Substitutions in a nanobody against serine acetyltransferase

Target, serine acetyltransferase from Bacteroidales: MVVDYKKFQTWHKKSFLSMFFGLPEFRYLFFYRLRINCLIFRILLKPLQFFNCHNLFIGCSDIGGGLFIEHGFSTIVSCAKMGENCMINQQVTIGWKSIIGDNVKIRTGAFIKDRVVIGNDVIIGAGAVVIRDVPPHSIVVGTPARVIKTRNSESEPWVEVG

Starting nanobody, numbered sequentially along the chain: QVQLVESGGGLVQAGGSLRLSCAASGFTVGTYHMAWFRRAPGKEREFVAAITLYLPTTFYTDSVKGRFTISRDHAKNTVSLQMNSLRPEDTAVYYCAAADYGPYIESEEDADYWGQGTRVTVSA

Co-folded model of the target and the binder:
Amino acid sequence: MVVDYKKFQTWHKKSFLSMFFGLPEFRYLFFYRLRINCLIFRILLKPLQFFNCHNLFIGCSDIGGGLFIEHGFSTIVSCAKMGENCMINQQVTIGWKSIIGDNVKIRTGAFIKDRVVIGNDVIIGAGAVVIRDVPPHSIVVGTPARVIKTRNSESEPWVEVG
Amino acid sequence: QVQLVESGGGLVQAGGSLRLSCAASGFTVGTYHMAWFRRAPGKEREFVAAITLYLPTTFYTDSVKGRFTISRDHAKNTVSLQMNSLRPEDTAVYYCAAADYGPYIESEEDADYWGQGTRVTVSA
Repeated sequence: MVVDYKKFQTWHKKSFLSMFFGLPEFRYLFFYRLRINCLIFRILLKPLQFFNCHNLFIGCSDIGGGLFIEHGFSTIVSCAKMGENCMINQQVTIGWKSIIGDNVKIRTGAFIKDRVVIGNDVIIGAGAVVIRDVPPHSIVVGTPARVIKTRNSESEPWVEVG
Repeated sequence: QVQLVESGGGLVQAGGSLRLSCAASGFTVGTYHMAWFRRAPGKEREFVAAITLYLPTTFYTDSVKGRFTISRDHAKNTVSLQMNSLRPEDTAVYYCAAADYGPYIESEEDADYWGQGTRVTVSA
């Protein structure tokens, strides 16, 4: 949760309390992290889900630190695993038992099919429909999604595929 | 064309080890999802282990978790299943499977290609 908080703070430049009471997606992630890490909190915090973002559901129990959720409404996260430092916008559907790597950014309205694998350092463009695995270091867009840019590392600029 | 050939099966006593190997032709093992299945006498073929295309990630059925290890060898173009602490209930014909599109393999209908199988017998 500390790494998640720092991601939100860097983006919003707000205190913990300001984000906790002002950002339903942050509050949801906070209680999610508590429930996953502690059985007692899982039981005691169940009633408090009434005060969470009603249109955000995280069904994945294995999500790395540094998750940033921007808005988050109408979003379902049903992956089997998600790595470190990922970003999820609103209206995102992440299919059941999909596997998401590190540093993946999933833009507004993107759909990821059940049981596909997303590599590290990937951007999934707005409205993209991902029905096949995505290689690392890629930007994918479209319906169906296809790679339009790649790079050799996170420190290098994106290059259009030919 | 895509072909998968299993090897390394045989007779082993309980507690022993075997290493199964699956030789691939027509593709590089790092470009496809790969899995092992098994069929015990009188039973349906069941999932044993899988390795995904990217990341990669490995999966195991609960009964073999901690005892079996799936791996890829790009130099030999093979996928291996290291089976340790074998039990009589592991007795089966073991099949190699591959798929060239997502989603990753977790059931028979996910696989596009199958090998002929290699027999493993674990005696008490």

All structures and binding effects described here are computed, not measured.

1. H33P+Y101E+D110Y decreases predicted affinity relative to the starting design, which remains the incumbent. In CDR1, proline gives up the hydrogen bond from H33 to target D133. In CDR3, E101 only grazes target R132, where tyrosine rested, and Y110 touches target R115 without the aspartate's salt bridge. The variant does not separate these losses.

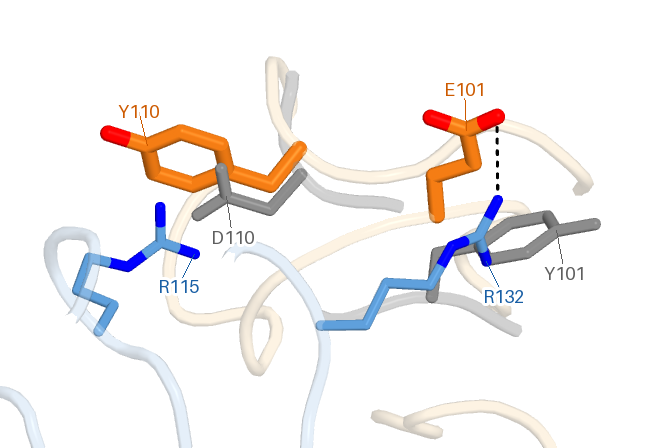
Y101E and D110Y beside target R115 and R132, with old side chains gray, new ones orange and target residues blue. Dashes in these pictures mark polar contacts in a single prediction; some don't hold up in repeat predictions, and the text doesn't count them.

2. With Y54F+T57P+P103A, predicted affinity decreases sharply. In the incumbent, CDR2 residue Y54 lies along target D133 through P136, T57 meets target I99, and CDR3 residue P103 meets target R115. The variant cannot be placed reliably, so its contacts offer no explanation, though adding one proline and removing another could reshape both loops.

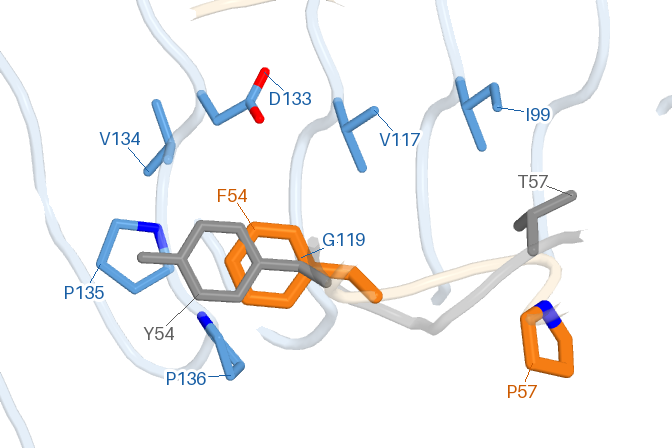
Y54F and T57P with target I99, V117 and D133 through P136.

3. Y54T alone decreases predicted affinity. Threonine touches target V117 instead of the stretch from D133 to P136, and neighboring binder residue L55 loses target I99. The short side chain seems unable to span the surface that the ring covers.

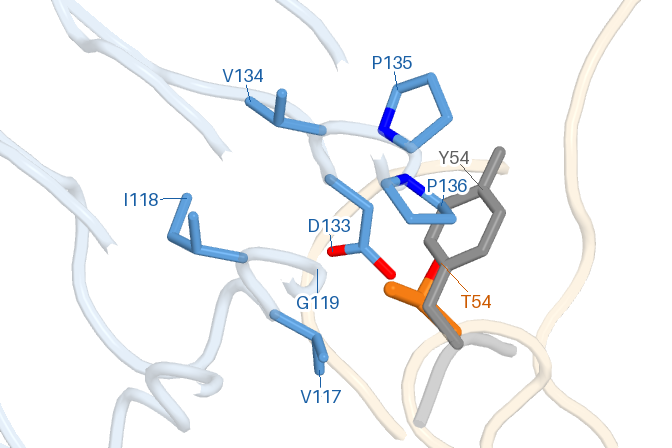
Y54T among target V117 through G119 and D133 through P136.

4. Predicted affinity increases with Y101R, and this variant becomes the incumbent. The CDR3 side chain moves from target R132 to target D133. The backbone of binder G102 gains a hydrogen bond to that aspartate, and binder Y54 reaches target V117. A flexible, positive side chain may help the loop settle beside the acidic residue, although no salt bridge to it appears.

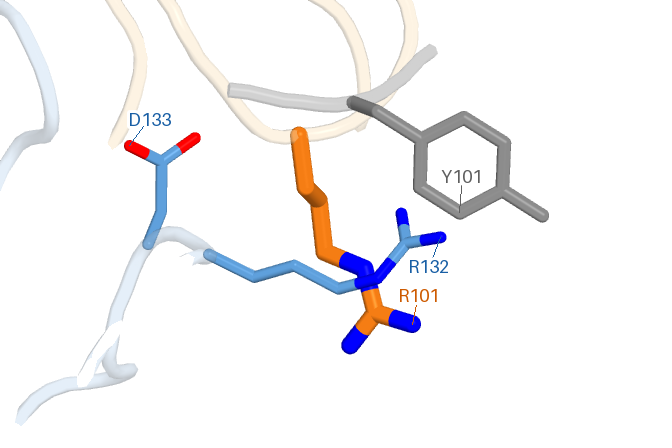
Y101R beside target R132 and D133.

5. Y104F, in CDR3, decreases predicted affinity. Phenylalanine still lies against target K97, I99 and R115, and its backbone still hydrogen-bonds to R115. What disappears is the hydrogen bond to the backbone of target K97. Since the side chains differ only by a hydroxyl, that bond is the likely reason tyrosine is preferred.

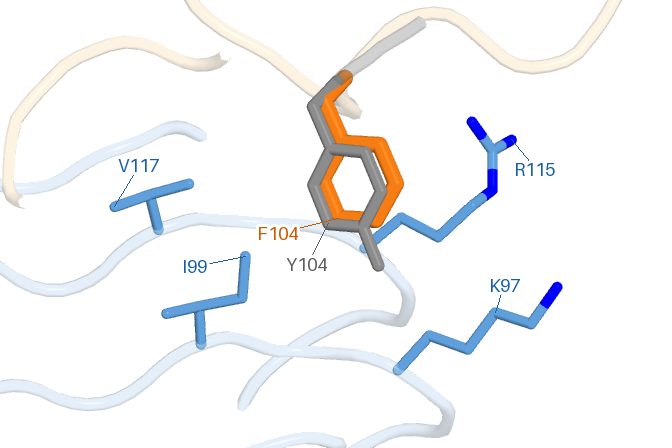
Y104F with target K97, I99, R115 and V117.

6. Combining Y54I+G102H+P103S decreases predicted affinity. I54 keeps target V117 and D133 but loses V134 through P136. H102 touches target R132 and lacks glycine's backbone bond to target D133. S103 adds a hydrogen bond to target K113, while binder E106 loses its salt bridge to target R115. The new contacts apparently do not repay the losses.

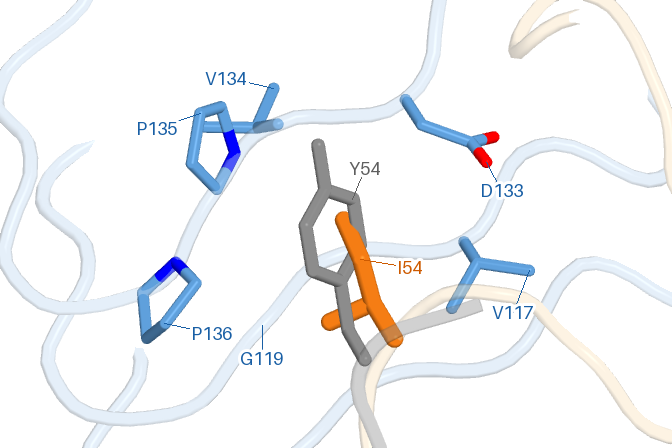
Y54I with target V117, G119 and D133 through P136.

7. T52D+L55V+G102H brings a large decrease in predicted affinity. In the incumbent's CDR2, T52 rests on target V117 and L55 covers target I99, G101, V117 and G119, while in CDR3 the G102 backbone bonds to target D133. No dependable binding arrangement emerges for the variant. A charge and a shorter side chain may suit the nonpolar patch poorly, but histidine could also contribute.

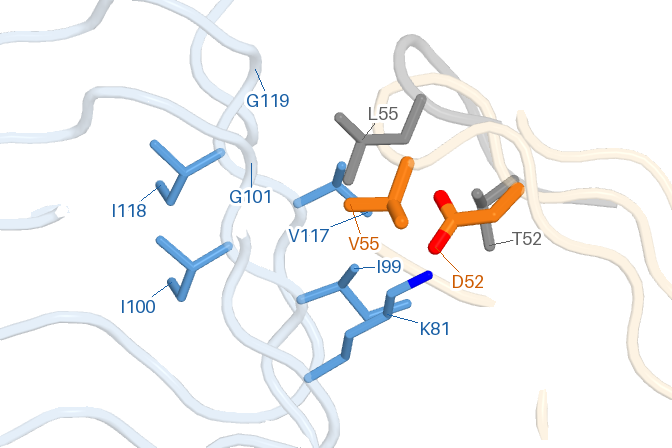
L55V and T52D near target I99, G101, V117 and G119, with the variant laid onto the earlier design's pose.

8. For H33Y+T52R+G102R, predicted affinity decreases steeply. The original residues supply hydrogen bonds to target D133, from H33 and the G102 backbone, and contact with target V117, from T52. Every replacement is larger, so crowding is plausible, but the modelled complex is too uncertain to show it.

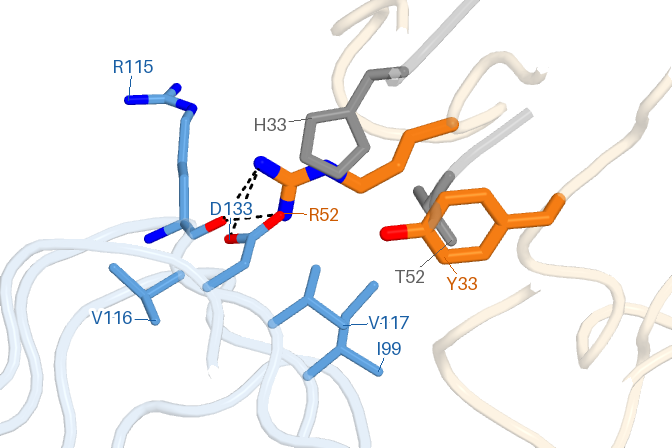
T52R and H33Y with target I99, R115, V117 and D133.

9. E106Y decreases predicted affinity. The CDR3 glutamate forms salt bridges with target K97 and R115, whereas tyrosine merely leans against R115. This positively charged part of the target appears to reward a negative charge over an aromatic ring.

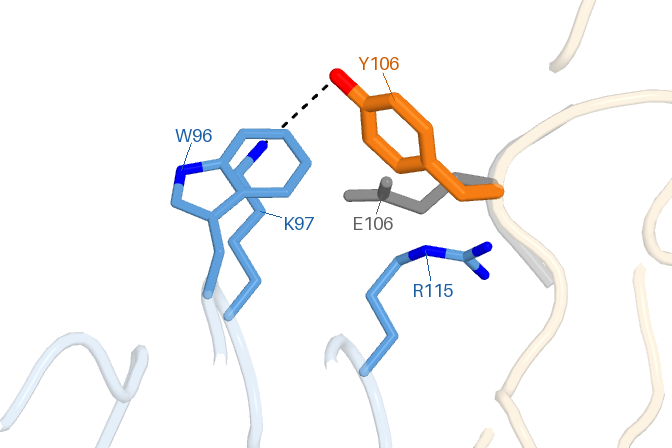
E106Y beside target W96, K97 and R115.

10. On its own, T52E greatly decreases predicted affinity. Threonine sits against target V117, and with glutamate the nanobody has no reliable placement. A single substitution here is thus enough to disrupt the modelled interface, perhaps because a long, charged side chain is costly to bury against valine. The earlier variants with aspartate or arginine here fit that reading.

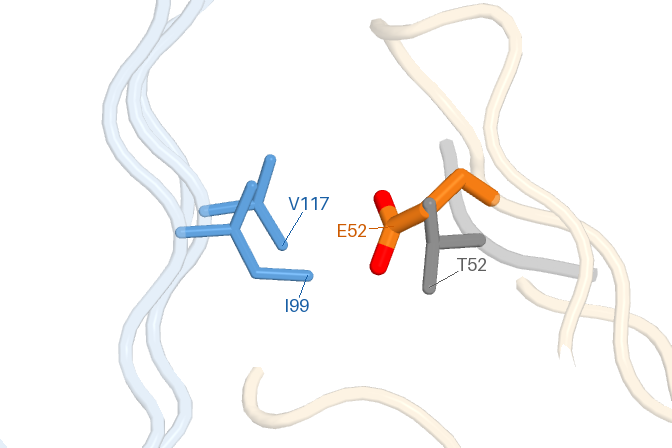
T52E near target I99 and V117.

11. T52V+G102A+D112E increases predicted affinity, and all three substitutions join Y101R in the incumbent. V52, similar in size to threonine but nonpolar, touches target I99 as well as V117. A102 keeps the backbone bond to target D133 and adds contact with target V116. CDR3 position 112 has no lasting target contact before or after. Elsewhere, binder H33 gains target V117 and L53 gains target V117 and D133, while Y54 loses target V117 and L55 loses target I99. A better nonpolar fit may be responsible, but no single substitution can be credited.

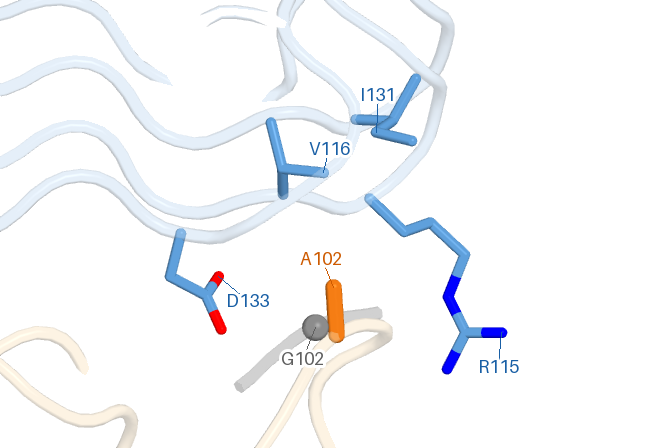
G102A with target R115, V116, I131 and D133.

12. Predicted affinity decreases sharply with Y54A. The tyrosine covers target D133 through P136, and the alanine variant yields no trustworthy complex. Together with Y54T, this suggests that the position needs a broad side chain, in keeping with the tendency of aromatic rings to stack against prolines.

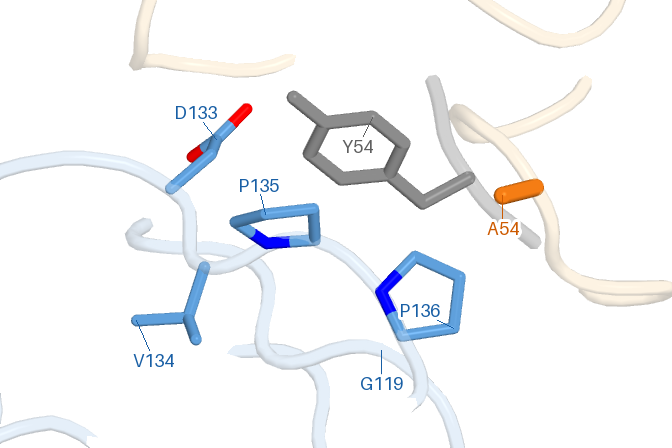
Y54A with target G119 and D133 through P136.

13. L53R, in CDR2, increases predicted affinity and is carried into the incumbent. Leucine touches target V117 and D133. Arginine gives up the valine but forms a salt bridge with the aspartate, while binder A102 loses target V116. Pairing with the target's negative charge probably outweighs the lost nonpolar contacts.

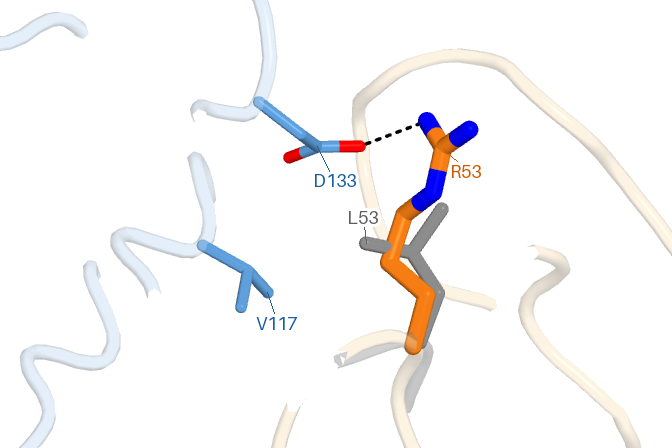
L53R beside target V117 and D133.

14. D110S leaves predicted affinity about unchanged, so the incumbent keeps its aspartate. Serine loses the salt bridge to target R115 and makes no persistent contact instead. That arginine also loses its hydrogen bond with the binder's Y104 backbone and its close packing with E106. The contacts do not explain why these losses cost so little.

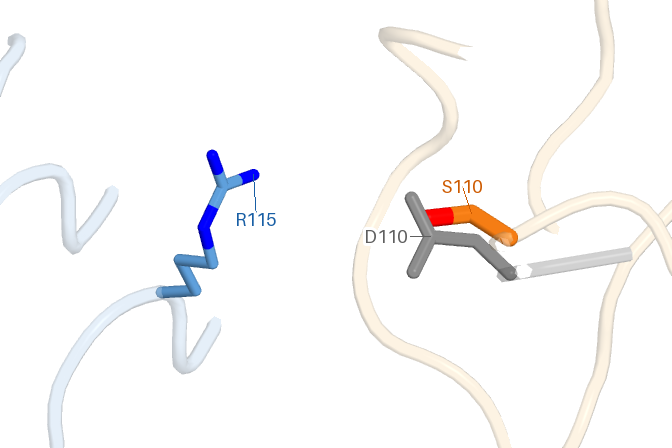
D110S beside target R115.

15. Y104D causes a large decrease in predicted affinity. Aspartate gains a salt bridge to target R115 but loses tyrosine's contact with target I99 and V117 and the hydrogen bonds to target K97 and R115. Binder P103 and E106 no longer nestle against R115, and E106 loses its salt bridge to K97. The ring seems to support the surrounding loop in a way that a charge pair cannot.

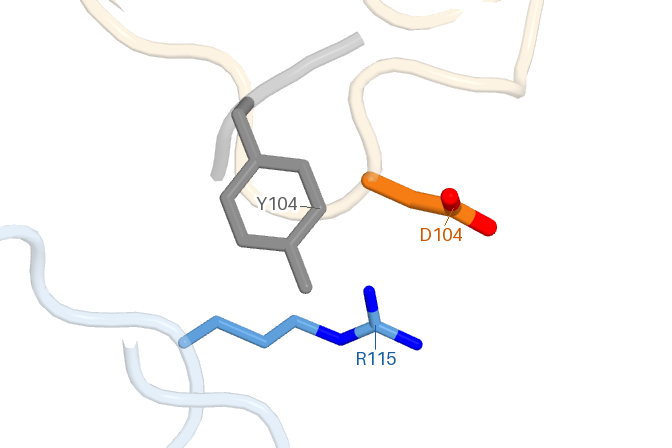
Y104D beside target R115, with the old binder laid onto the new pose.

16. With H33I+L55T+Y104S, predicted affinity decreases greatly. In the incumbent, H33 bonds to target D133, L55 covers the patch around target I99 and V117, and Y104 links that patch to target K97 and R115. The variant's placement is too uncertain to assign contacts. Losing histidine's polar ring and shrinking both other side chains could each contribute.

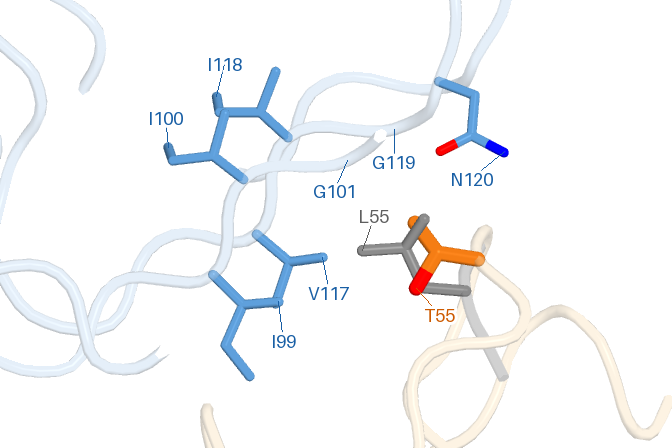
L55T with target I99 through G101 and V117 through N120.

The best design is variant 13, which carries T52V+L53R+Y101R+G102A+D112E. Its predicted affinity is far higher than that of the starting nanobody, and its interface is modelled with confidence.

Final sequence: QVQLVESGGGLVQAGGSLRLSCAASGFTVGTYHMAWFRRAPGKEREFVAAIVRYLPTTFYTDSVKGRFTISRDHAKNTVSLQMNSLRPEDTAVYYCAAADRAPYIESEEDAEYWGQGTRVTVSA

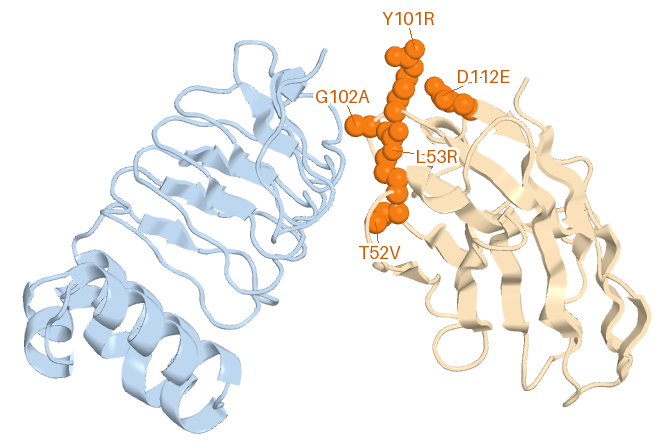
The whole final complex, with the target pale blue, the binder pale orange and side chains that differ from the start as orange spheres.

The predictions favor a binder that covers the nonpolar patch around target I99 and V117 and complements the charges beside it. Binder V52, L55, T57 and F59 line that patch, and position 52 does best with a compact, uncharged side chain. Tyrosine is favored at binder position 54, where it spans target D133 through P136, and at 104, where both ring and hydroxyl appear to matter.

Around target D133, the favored arrangement is a hydrogen bond from binder H33 and a salt bridge from R53. Arginine is also preferred to tyrosine at binder position 101, although in the final model it lies near the like charge of target R132, which does not explain its benefit. Facing target K97 and R115, an acidic residue is favored at binder position 106, while the one at 110 appears dispensable. The predictions argue against charge at binder position 52, small side chains at 54 or 104, and loss of the Y104 hydroxyl or the E106 salt bridges.